Antibody Substitutions Against an Archaeal AsnC Family Regulator

An arginine projects from a helix of the target, an archaeal AsnC family transcriptional regulator, offering an antibody Fv both a positive charge and a long side chain to lie against. All structures and binding effects described here are model predictions, not experimental findings.

Target: METVYVLINVESGALEPVMKKIAEMKNVKDVAVVTGAYDILARIEGEYITDVLTSVVRGIRQIEGVTYTETLVVVKL

Starting Fv: VH: QVQLVQSGAEVKKPGSSVKVSCKASGYNFDQQYIHWVRQAPGQGLEWMGWIDPEFGLTQYNEKFKGRVTITADKSTSTAYMELSSLRSEDTAVYYCARDVYNTFYWGQGTTVTVSS VL: DIQMTQSPSSLSASVGDRVTITCKASQNIGTNLAWYQQKPGKAPKSLISSASTLQSGVPSRFSGSGSGTDFTLTISSLQPEDFATYFCQQQDLYPSTFGQGTKVEIK

In silico complex, binder last:
């Protein structure tokens, strides 16, 4: 099981619509509005990292109003 | 302003290779897929593949398997498409396009002519 | 691969005419369809995304409709600048595929 966190920025006025769309996506386990340099933090889990990157993270970027994403792949020590 | 500026026209002989560049500006290069699409004279559009510039992941149209290579250089915000083993039927205008919310915004196109 | 069939392949029309172009997918693609306009020697220009969403700066005389396999681009009152070739594109399944185009010519 692979875990990814995505930091997300959105256009003015797009926060609630984007949050709703992310929360409905397959493999999204949590989504929160956060303070700081980003607007949204999402936690995503999937069996294969390449599937997460090519379907889930890409899917977030295709939501109208999403302006920037940064993907954090969990490293198991 | 957002732009995709492609390299200039090329004339190539059969059996050679061509590498077309696509320089992006005005947005975060790693945030949008770059697609390559070609159009033969008087013909429709044919999708060749995409690259995710952030991770270097690609997918190609099987019709070009083994002949097309798509790469990206984040430090110069430039995508490249290389087509090898050129044939006369590869004569076309080659476009790069950025994928924004499931629609394409296109570069100006690069004419590649393959002739003896 | 998903085949996209446009009709008609060409049409002649006058300024002010209502023009309808259809696009049929060989399988259900939901609303994952885009429409483009292309003038000779130019790159395609995005008109419609997601079957019906008008792109910024595109005149309201353009509209798109449909879902599943059958899609329509409509120009409600044709203008001189609308004489061009129009393409549909599916983005539901790779390889992404385009219709063969519909050339709209002045009558």
């Amino acid at each position: 099981m692979e875990t990814v966190y995505v930091l997300i920025n959105v256009e003015s006025g797009a926060l609630e619509p984007v949050m709703k769309k992310i929360a409905e996506m397959k493999n999204v386990k949590d989504v929160a509005v956060v303070t700081g340099a980003y607007d949204i933090l999402a936690r995503i889990e999937g069996e294969y990292i390449t599937d997460v990157l090519t379907s889930v993270v890409r899917g977030i970027r295709q939501i109208e109003g999403v302006t920037y994403t940064e993907t954090l792949v969990v490293v198991k020590l | 302003q957002v732009q995709l500026v492609q390299s200039g026209a090329e004339v190539k002989k059969p059996g050679s290779s061509v590498k077309v560049s696509c320089k992006a500006s005005g947005y975060n290069f790693d945030q949008q897929y770059i697609h390559w699409v070609r159009q033969a004279p008087g013909q429709g559009l044919e999708w060749m593949g995409w690259i995710d510039p952030e991770f270097g992941l690609t997918q190609y149209n099987e019709k070009f398997k083994g002949r097309v290579t798509i790469t990206a250089d984040k430090s110069t915000s430039t995508a490249y498409m290389e087509l090898s083993s050129l044939r006369s039927e590869d004569t076309a205008v080659y476009y790069c396009a950025r994928d924004v919310y499931n629609t394409f915004y296109w570069g100006q196109g690069t004419t590649v002519t393959v002739s003896s | 691969d998903i085949q996209m069939t446009q009709s008609p392949s060409s049409l002649s029309a006058s300024v002010g005419d209502r023009v309808t172009i259809t696009c049929k997918a060989s399988q259900n693609i939901g609303t994952n369809l885009a429409w483009y306009q292309q003038k000779p020697g130019k790159a395609p220009k995005s008109l419609i995304s997601s079957a019906s969403t008008l792109q910024s700066g595109v005149p309201s005389r353009f509209s798109g409709s449909g879902s599943g396999t059958d899609f329509t681009l409509t120009i409600s009152s044709l203008q001189p600048e609308d004489f061009a070739t129009y393409f549909c594109q599916q983005q539901d399944l790779y390889p992404s595929t385009f219709g063969q185009g519909t050339k709209v010519e002045i009558k």

Numbering runs sequentially along each chain. The arginine is target Arg58, which shares its helix with Arg61 and Gln62; a loop and a strand follow. Each trial is compared with the working design, the best so far.

Trial 1. Heavy-chain p.Val100Lys replaces a CDR-H3 residue that grazes target Gln62, and light-chain p.Asp92Asn replaces a CDR-L3 residue with no steady target contact. The pair is computed to be strongly favorable and enters the working design. Neither position gains a contact, and heavy-chain Asp52 loses its salt bridge to target Arg61, so the contacts do not explain the gain.

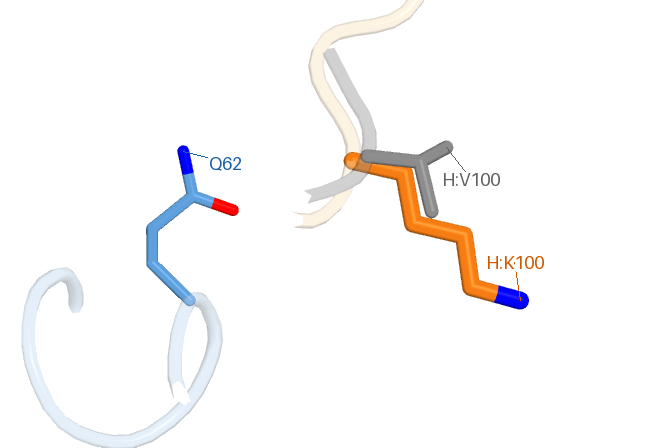
Heavy-chain p.Val100Lys beside target Gln62, with the old side chain gray, the new one orange and target residues blue. The close-ups each come from a single predicted structure, whose polar contacts are dashed; the description keeps to bonds found in a majority of the models.

Trial 2. Heavy-chain p.Tyr101Lys joins light-chain p.Thr53Val and p.Tyr94Phe. Tyr101 lies along target residues 62–64 and hydrogen-bonds to Gln62 and the Gly65 and Val66 backbone; Thr53 brushes target Glu64, and Tyr94 hydrogen-bonds to target Arg58. The result is computed to be highly unfavorable. No reliable pose emerges, perhaps because both tyrosine hydroxyls are gone.

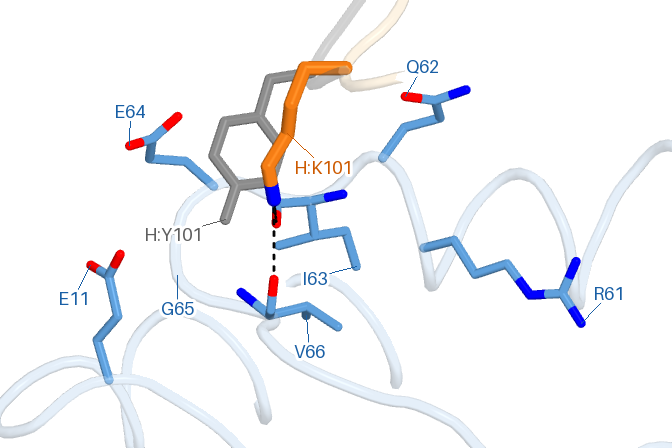
Heavy-chain p.Tyr101Lys with target Glu11 and residues 61–66.

Trial 3. Heavy-chain p.Leu57Glu, p.Tyr101Arg and p.Asn102Leu alter, respectively, a contact with target Leu53, the loop-binding tyrosine and a hydrogen-bond partner of target Gln62. Together they are computed to be very unfavorable. The model cannot place the antibody with confidence. A charge beside leucine and the loss of the ring are both plausible costs.

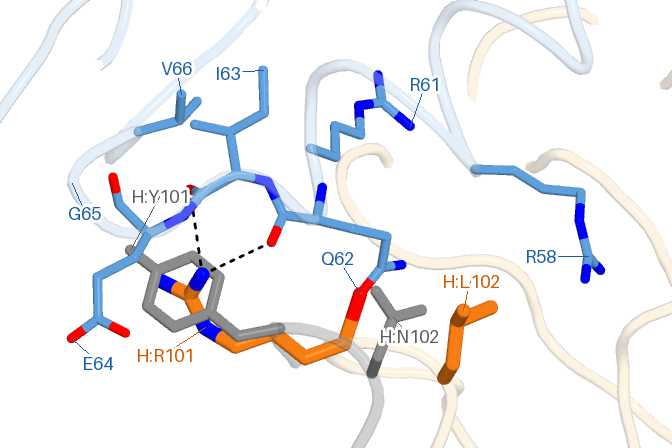
Heavy-chain p.Tyr101Arg and p.Asn102Leu near target Arg58 and residues 61–66.

Trial 4. Heavy-chain p.Tyr33His and p.Asp99Leu accompany light-chain p.Tyr94Gly. All three old residues meet target Arg58, by packing, a salt bridge and a hydrogen bond respectively; Asp99 also bonds to target Gln62. The change is computed to be strongly unfavorable. His33 rests on target Val57 and Leu99 on Gln62. Arg58 finds backbone partners at light-chain Gly94 and Gln91, which probably compensate poorly for a carboxylate.

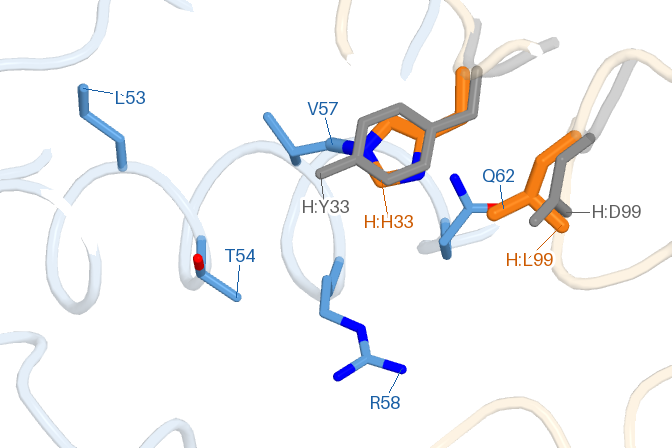
Heavy-chain p.Tyr33His and p.Asp99Leu near target Val57, Arg58 and Gln62.

Trial 5. Heavy-chain p.Asn28Val and p.Gln31Glu change two CDR-H1 residues resting on target Tyr68, with Gln31 also bonded to the target Thr69 backbone. Heavy-chain p.Asn102Thr shortens a partner of target Gln62. This set is computed to be markedly unfavorable, and its pose is uncertain. Three amides that can donate hydrogen bonds disappear together, so none can be blamed alone.

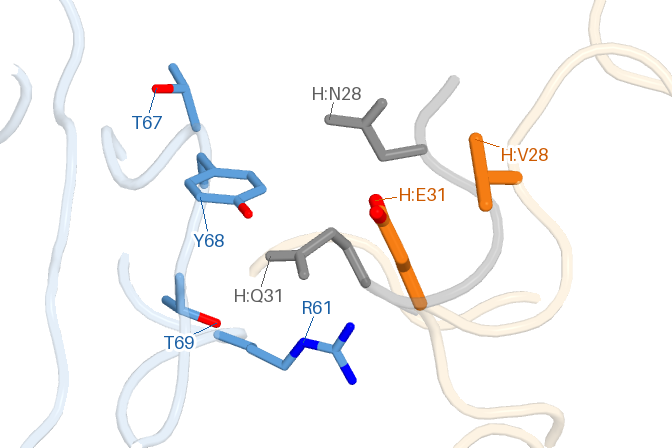
Heavy-chain p.Gln31Glu and p.Asn28Val beside target Arg61 and residues 67–69.

Trial 6. Heavy-chain p.Asn102Thr, at the Gln62 contact, is now paired with light-chain p.Tyr94Leu, at the hydrogen bond to target Arg58. The effect is computed to be highly unfavorable. No dependable pose is found; the shorter side chains may fail to reach their partners on the helix.

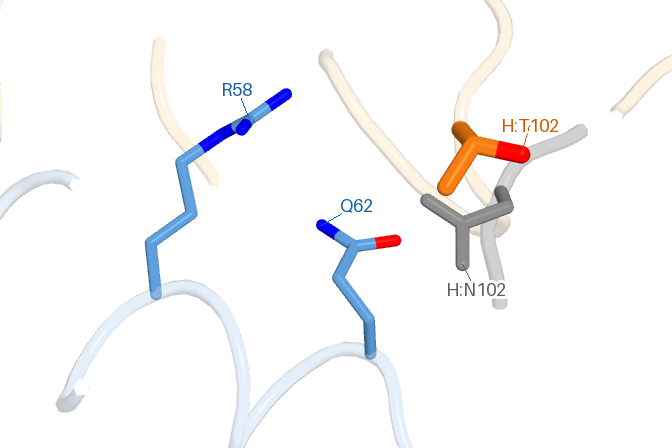
Heavy-chain p.Asn102Thr with target Arg58 and Gln62.

Trial 7. Heavy-chain p.Asp52Gly and p.Glu54Phe remove two CDR-H2 acids, the first barely reaching target Arg61 and the second salt-bridged to it. Their replacement is computed to be strongly unfavorable. The antibody has no well-defined placement, which suggests that Arg61 needs a negative charge nearby.

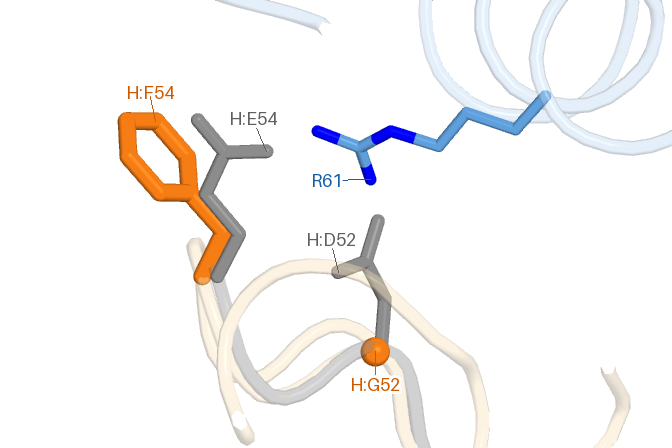
Heavy-chain p.Glu54Phe and p.Asp52Gly near target Arg61, overlaid on the earlier design's pose.

Trial 8. In CDR-H1, heavy-chain p.Asp30Leu replaces a residue that skims target Arg61, and p.Tyr33Asp replaces the ring lying on target Arg58. Computed to be strongly favorable, both pass into the working design. Asp33 forms a salt bridge with Arg58, the Leu30 backbone bonds to Arg61, and heavy-chain Trp50 gains packing on target Val57 and Arg58. Charge pairing and closer packing probably outweigh a lost bond between heavy-chain Asp99 and target Gln62.

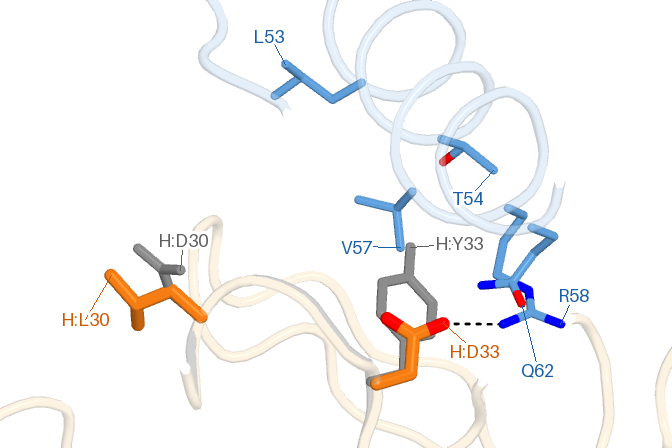
Heavy-chain p.Tyr33Asp and p.Asp30Leu with target Val57, Arg58 and Gln62.

Trial 9. Heavy-chain p.Asn102Tyr comes with light-chain p.Gln91Asn and p.Pro95Thr. Asn102 now hydrogen-bonds to target Arg58 and Gln62, Gln91 grazes Arg58, and Pro95 has no steady contact. The trio is computed to be favorable and is carried forward. Tyr102 keeps the packing and backbone bond to Gln62, while neither new light-chain residue holds a contact. Heavy-chain Asp99 trades its Arg58 salt bridge for a Gln62 hydrogen bond, and light-chain Leu93 reaches target Ser55. The gain may come from this overall resettling.

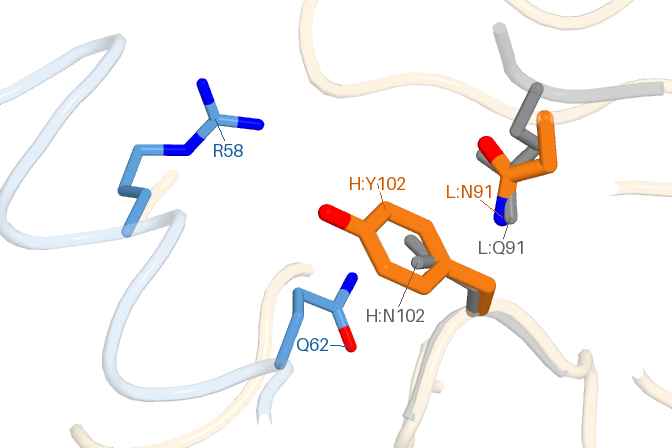
Heavy-chain p.Asn102Tyr and light-chain p.Gln91Asn near target Arg58 and Gln62.

Trial 10. Heavy-chain p.Gln31Arg alters the contact with target Tyr68 and Thr69, and light-chain p.Tyr94Arg replaces a ring now resting on target Thr54. The two are computed to be highly unfavorable. Arg31 keeps the strand contacts and adds a hydrogen bond to Tyr68, but sits close to target Arg61, while Arg94 holds no steady contact. Repulsion and lost packing are the likely costs.

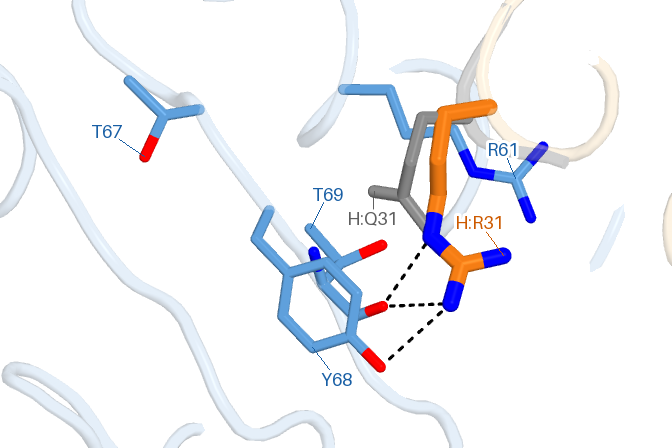
Heavy-chain p.Gln31Arg with target Arg61, Tyr68 and Thr69.

Trial 11. Heavy-chain p.Phe55Tyr adds a hydroxyl to the ring covering target Leu53, Val57 and Thr71, and p.Tyr102Gly removes the side chain lying on target Gln62. The outcome is computed to be unfavorable. Tyr55 hydrogen-bonds to Thr71, but Gly102 retains only its backbone bond, and heavy-chain Asp99 releases Gln62. The new hydrogen bond may not repay the lost packing.

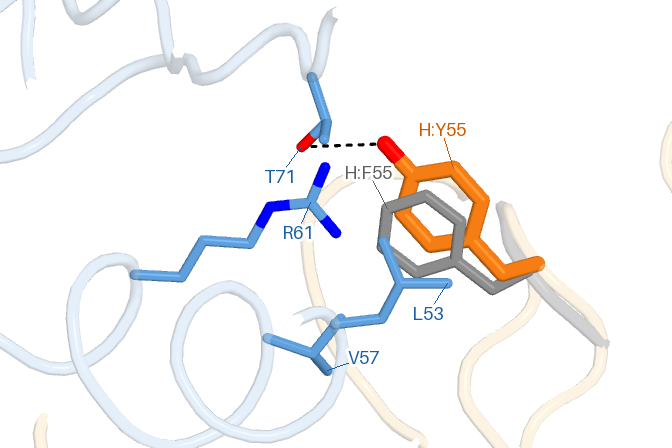
Heavy-chain p.Phe55Tyr beside target Leu53, Val57 and Thr71.

Trial 12. Heavy-chain p.Glu54Arg reverses the charge paired with target Arg61, and p.Leu57Phe enlarges the residue touching target Leu53. This combination is computed to be unfavorable. Arg54 pairs with target Glu70 instead, and Phe57 spreads onto target Thr50 and Thr54. However, heavy-chain Phe55 leaves target Val57 and light-chain Tyr94 leaves Thr54, so the new contacts may displace better ones.

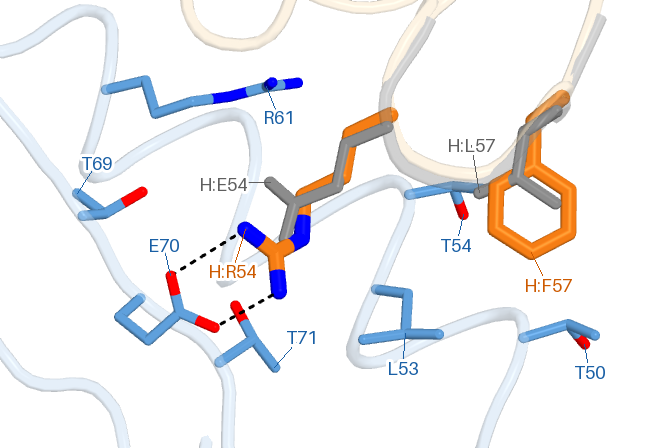
Heavy-chain p.Leu57Phe and p.Glu54Arg near target Leu53, Arg61 and Glu70.

Trial 13. Heavy-chain p.Tyr101Phe and p.Tyr102Trp change the rings lying on the target loop and Gln62. The exchange is computed to be unfavorable. Both keep their packing and backbone bonds, but Phe101 cannot hydrogen-bond to the target Gly65 and Val66 backbone. The missing hydroxyl is the likeliest cause, although the bulk of Trp102 may contribute.

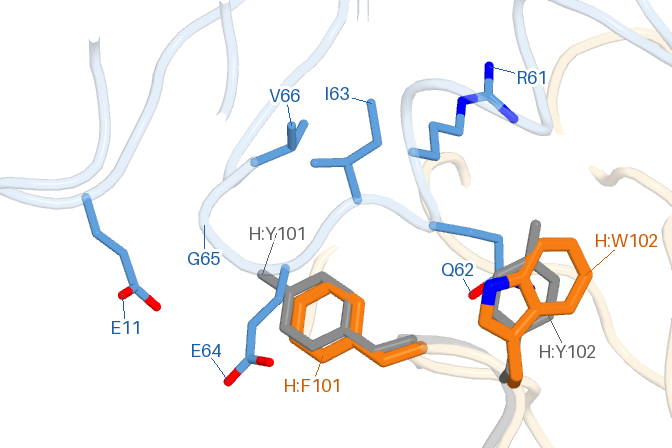
Heavy-chain p.Tyr101Phe and p.Tyr102Trp along target residues 61–66.

Trial 14. Heavy-chain p.Tyr101His and p.Tyr102His shrink the same two rings, while light-chain p.Leu93Tyr replaces a residue touching target Ser55, Arg58 and Gly59. The three are computed to be unfavorable. His101 loses target Ile63 and the bonds to Gly65 and Val66, His102 stays on Gln62, and Tyr93 gives up Ser55. Histidine is probably too short to span the loop.

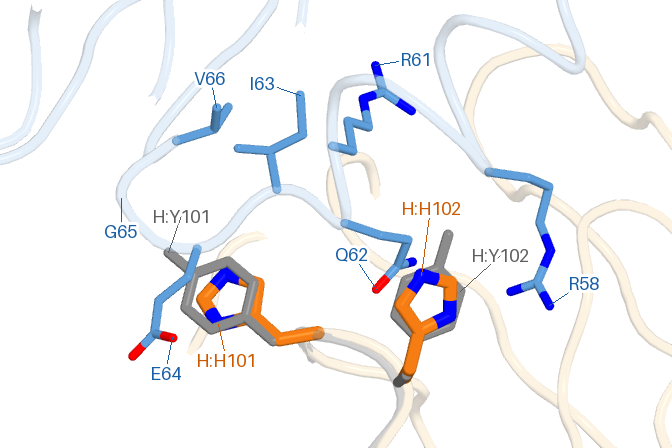
Heavy-chain p.Tyr101His and p.Tyr102His with target Arg58 and residues 61–66.

Trial 15. Heavy-chain p.Gln31Thr shortens the residue meeting target Tyr68 and Thr69, and light-chain p.Tyr94Ser removes the ring on target Thr54. This pairing is computed to be unfavorable. Thr31 still touches Tyr68 but loses the Thr69 backbone bond, and Ser94 has no steady contact. Both seem to lack reach, a loss that new contacts elsewhere do not offset.

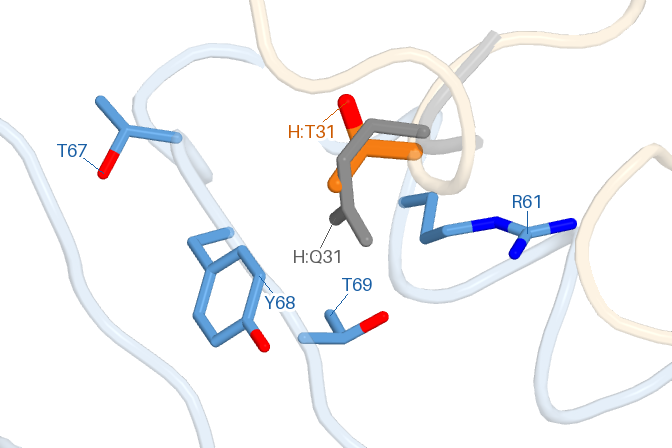
Heavy-chain p.Gln31Thr beside target Arg61, Tyr68 and Thr69.

The best design is that of trial 9, which also carries the substitutions of trials 1 and 8. It is computed to be far more favorable than the start, with a confidently modelled interface.

Final Fv: VH: QVQLVQSGAEVKKPGSSVKVSCKASGYNFLQQDIHWVRQAPGQGLEWMGWIDPEFGLTQYNEKFKGRVTITADKSTSTAYMELSSLRSEDTAVYYCARDKYYTFYWGQGTTVTVSS VL: DIQMTQSPSSLSASVGDRVTITCKASQNIGTNLAWYQQKPGKAPKSLISSASTLQSGVPSRFSGSGSGTDFTLTISSLQPEDFATYFCQQNNLYTSTFGQGTKVEIK

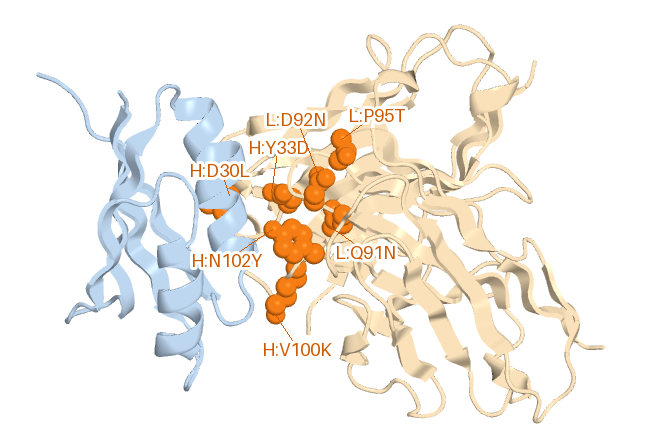
The final complex, with the target pale blue, the antibody pale orange and side chains that differ from the start as orange spheres.

The predictions favor acids facing the target's two arginines: heavy-chain Asp33 for Arg58, and heavy-chain Asp52 and Glu54 for Arg61. At the end of the helix, they favor heavy-chain Asp99 and Tyr102 against target Gln62, with heavy-chain Tyr101 supplying a ring for the loop and a hydroxyl for its backbone. Heavy-chain Gln31 offers a neutral side chain long enough to bond to the target strand. Nonpolar and aromatic residues cover the rest of the helix: heavy-chain Trp50, Phe55 and Leu57, and light-chain Leu93 and Tyr94.

Since every trial combines substitutions, these single-position preferences remain inferences. The predictions argue against positive charge near target Arg61, stripping the acids from either arginine, and replacing heavy-chain Gln31, heavy-chain Tyr101 or light-chain Tyr94.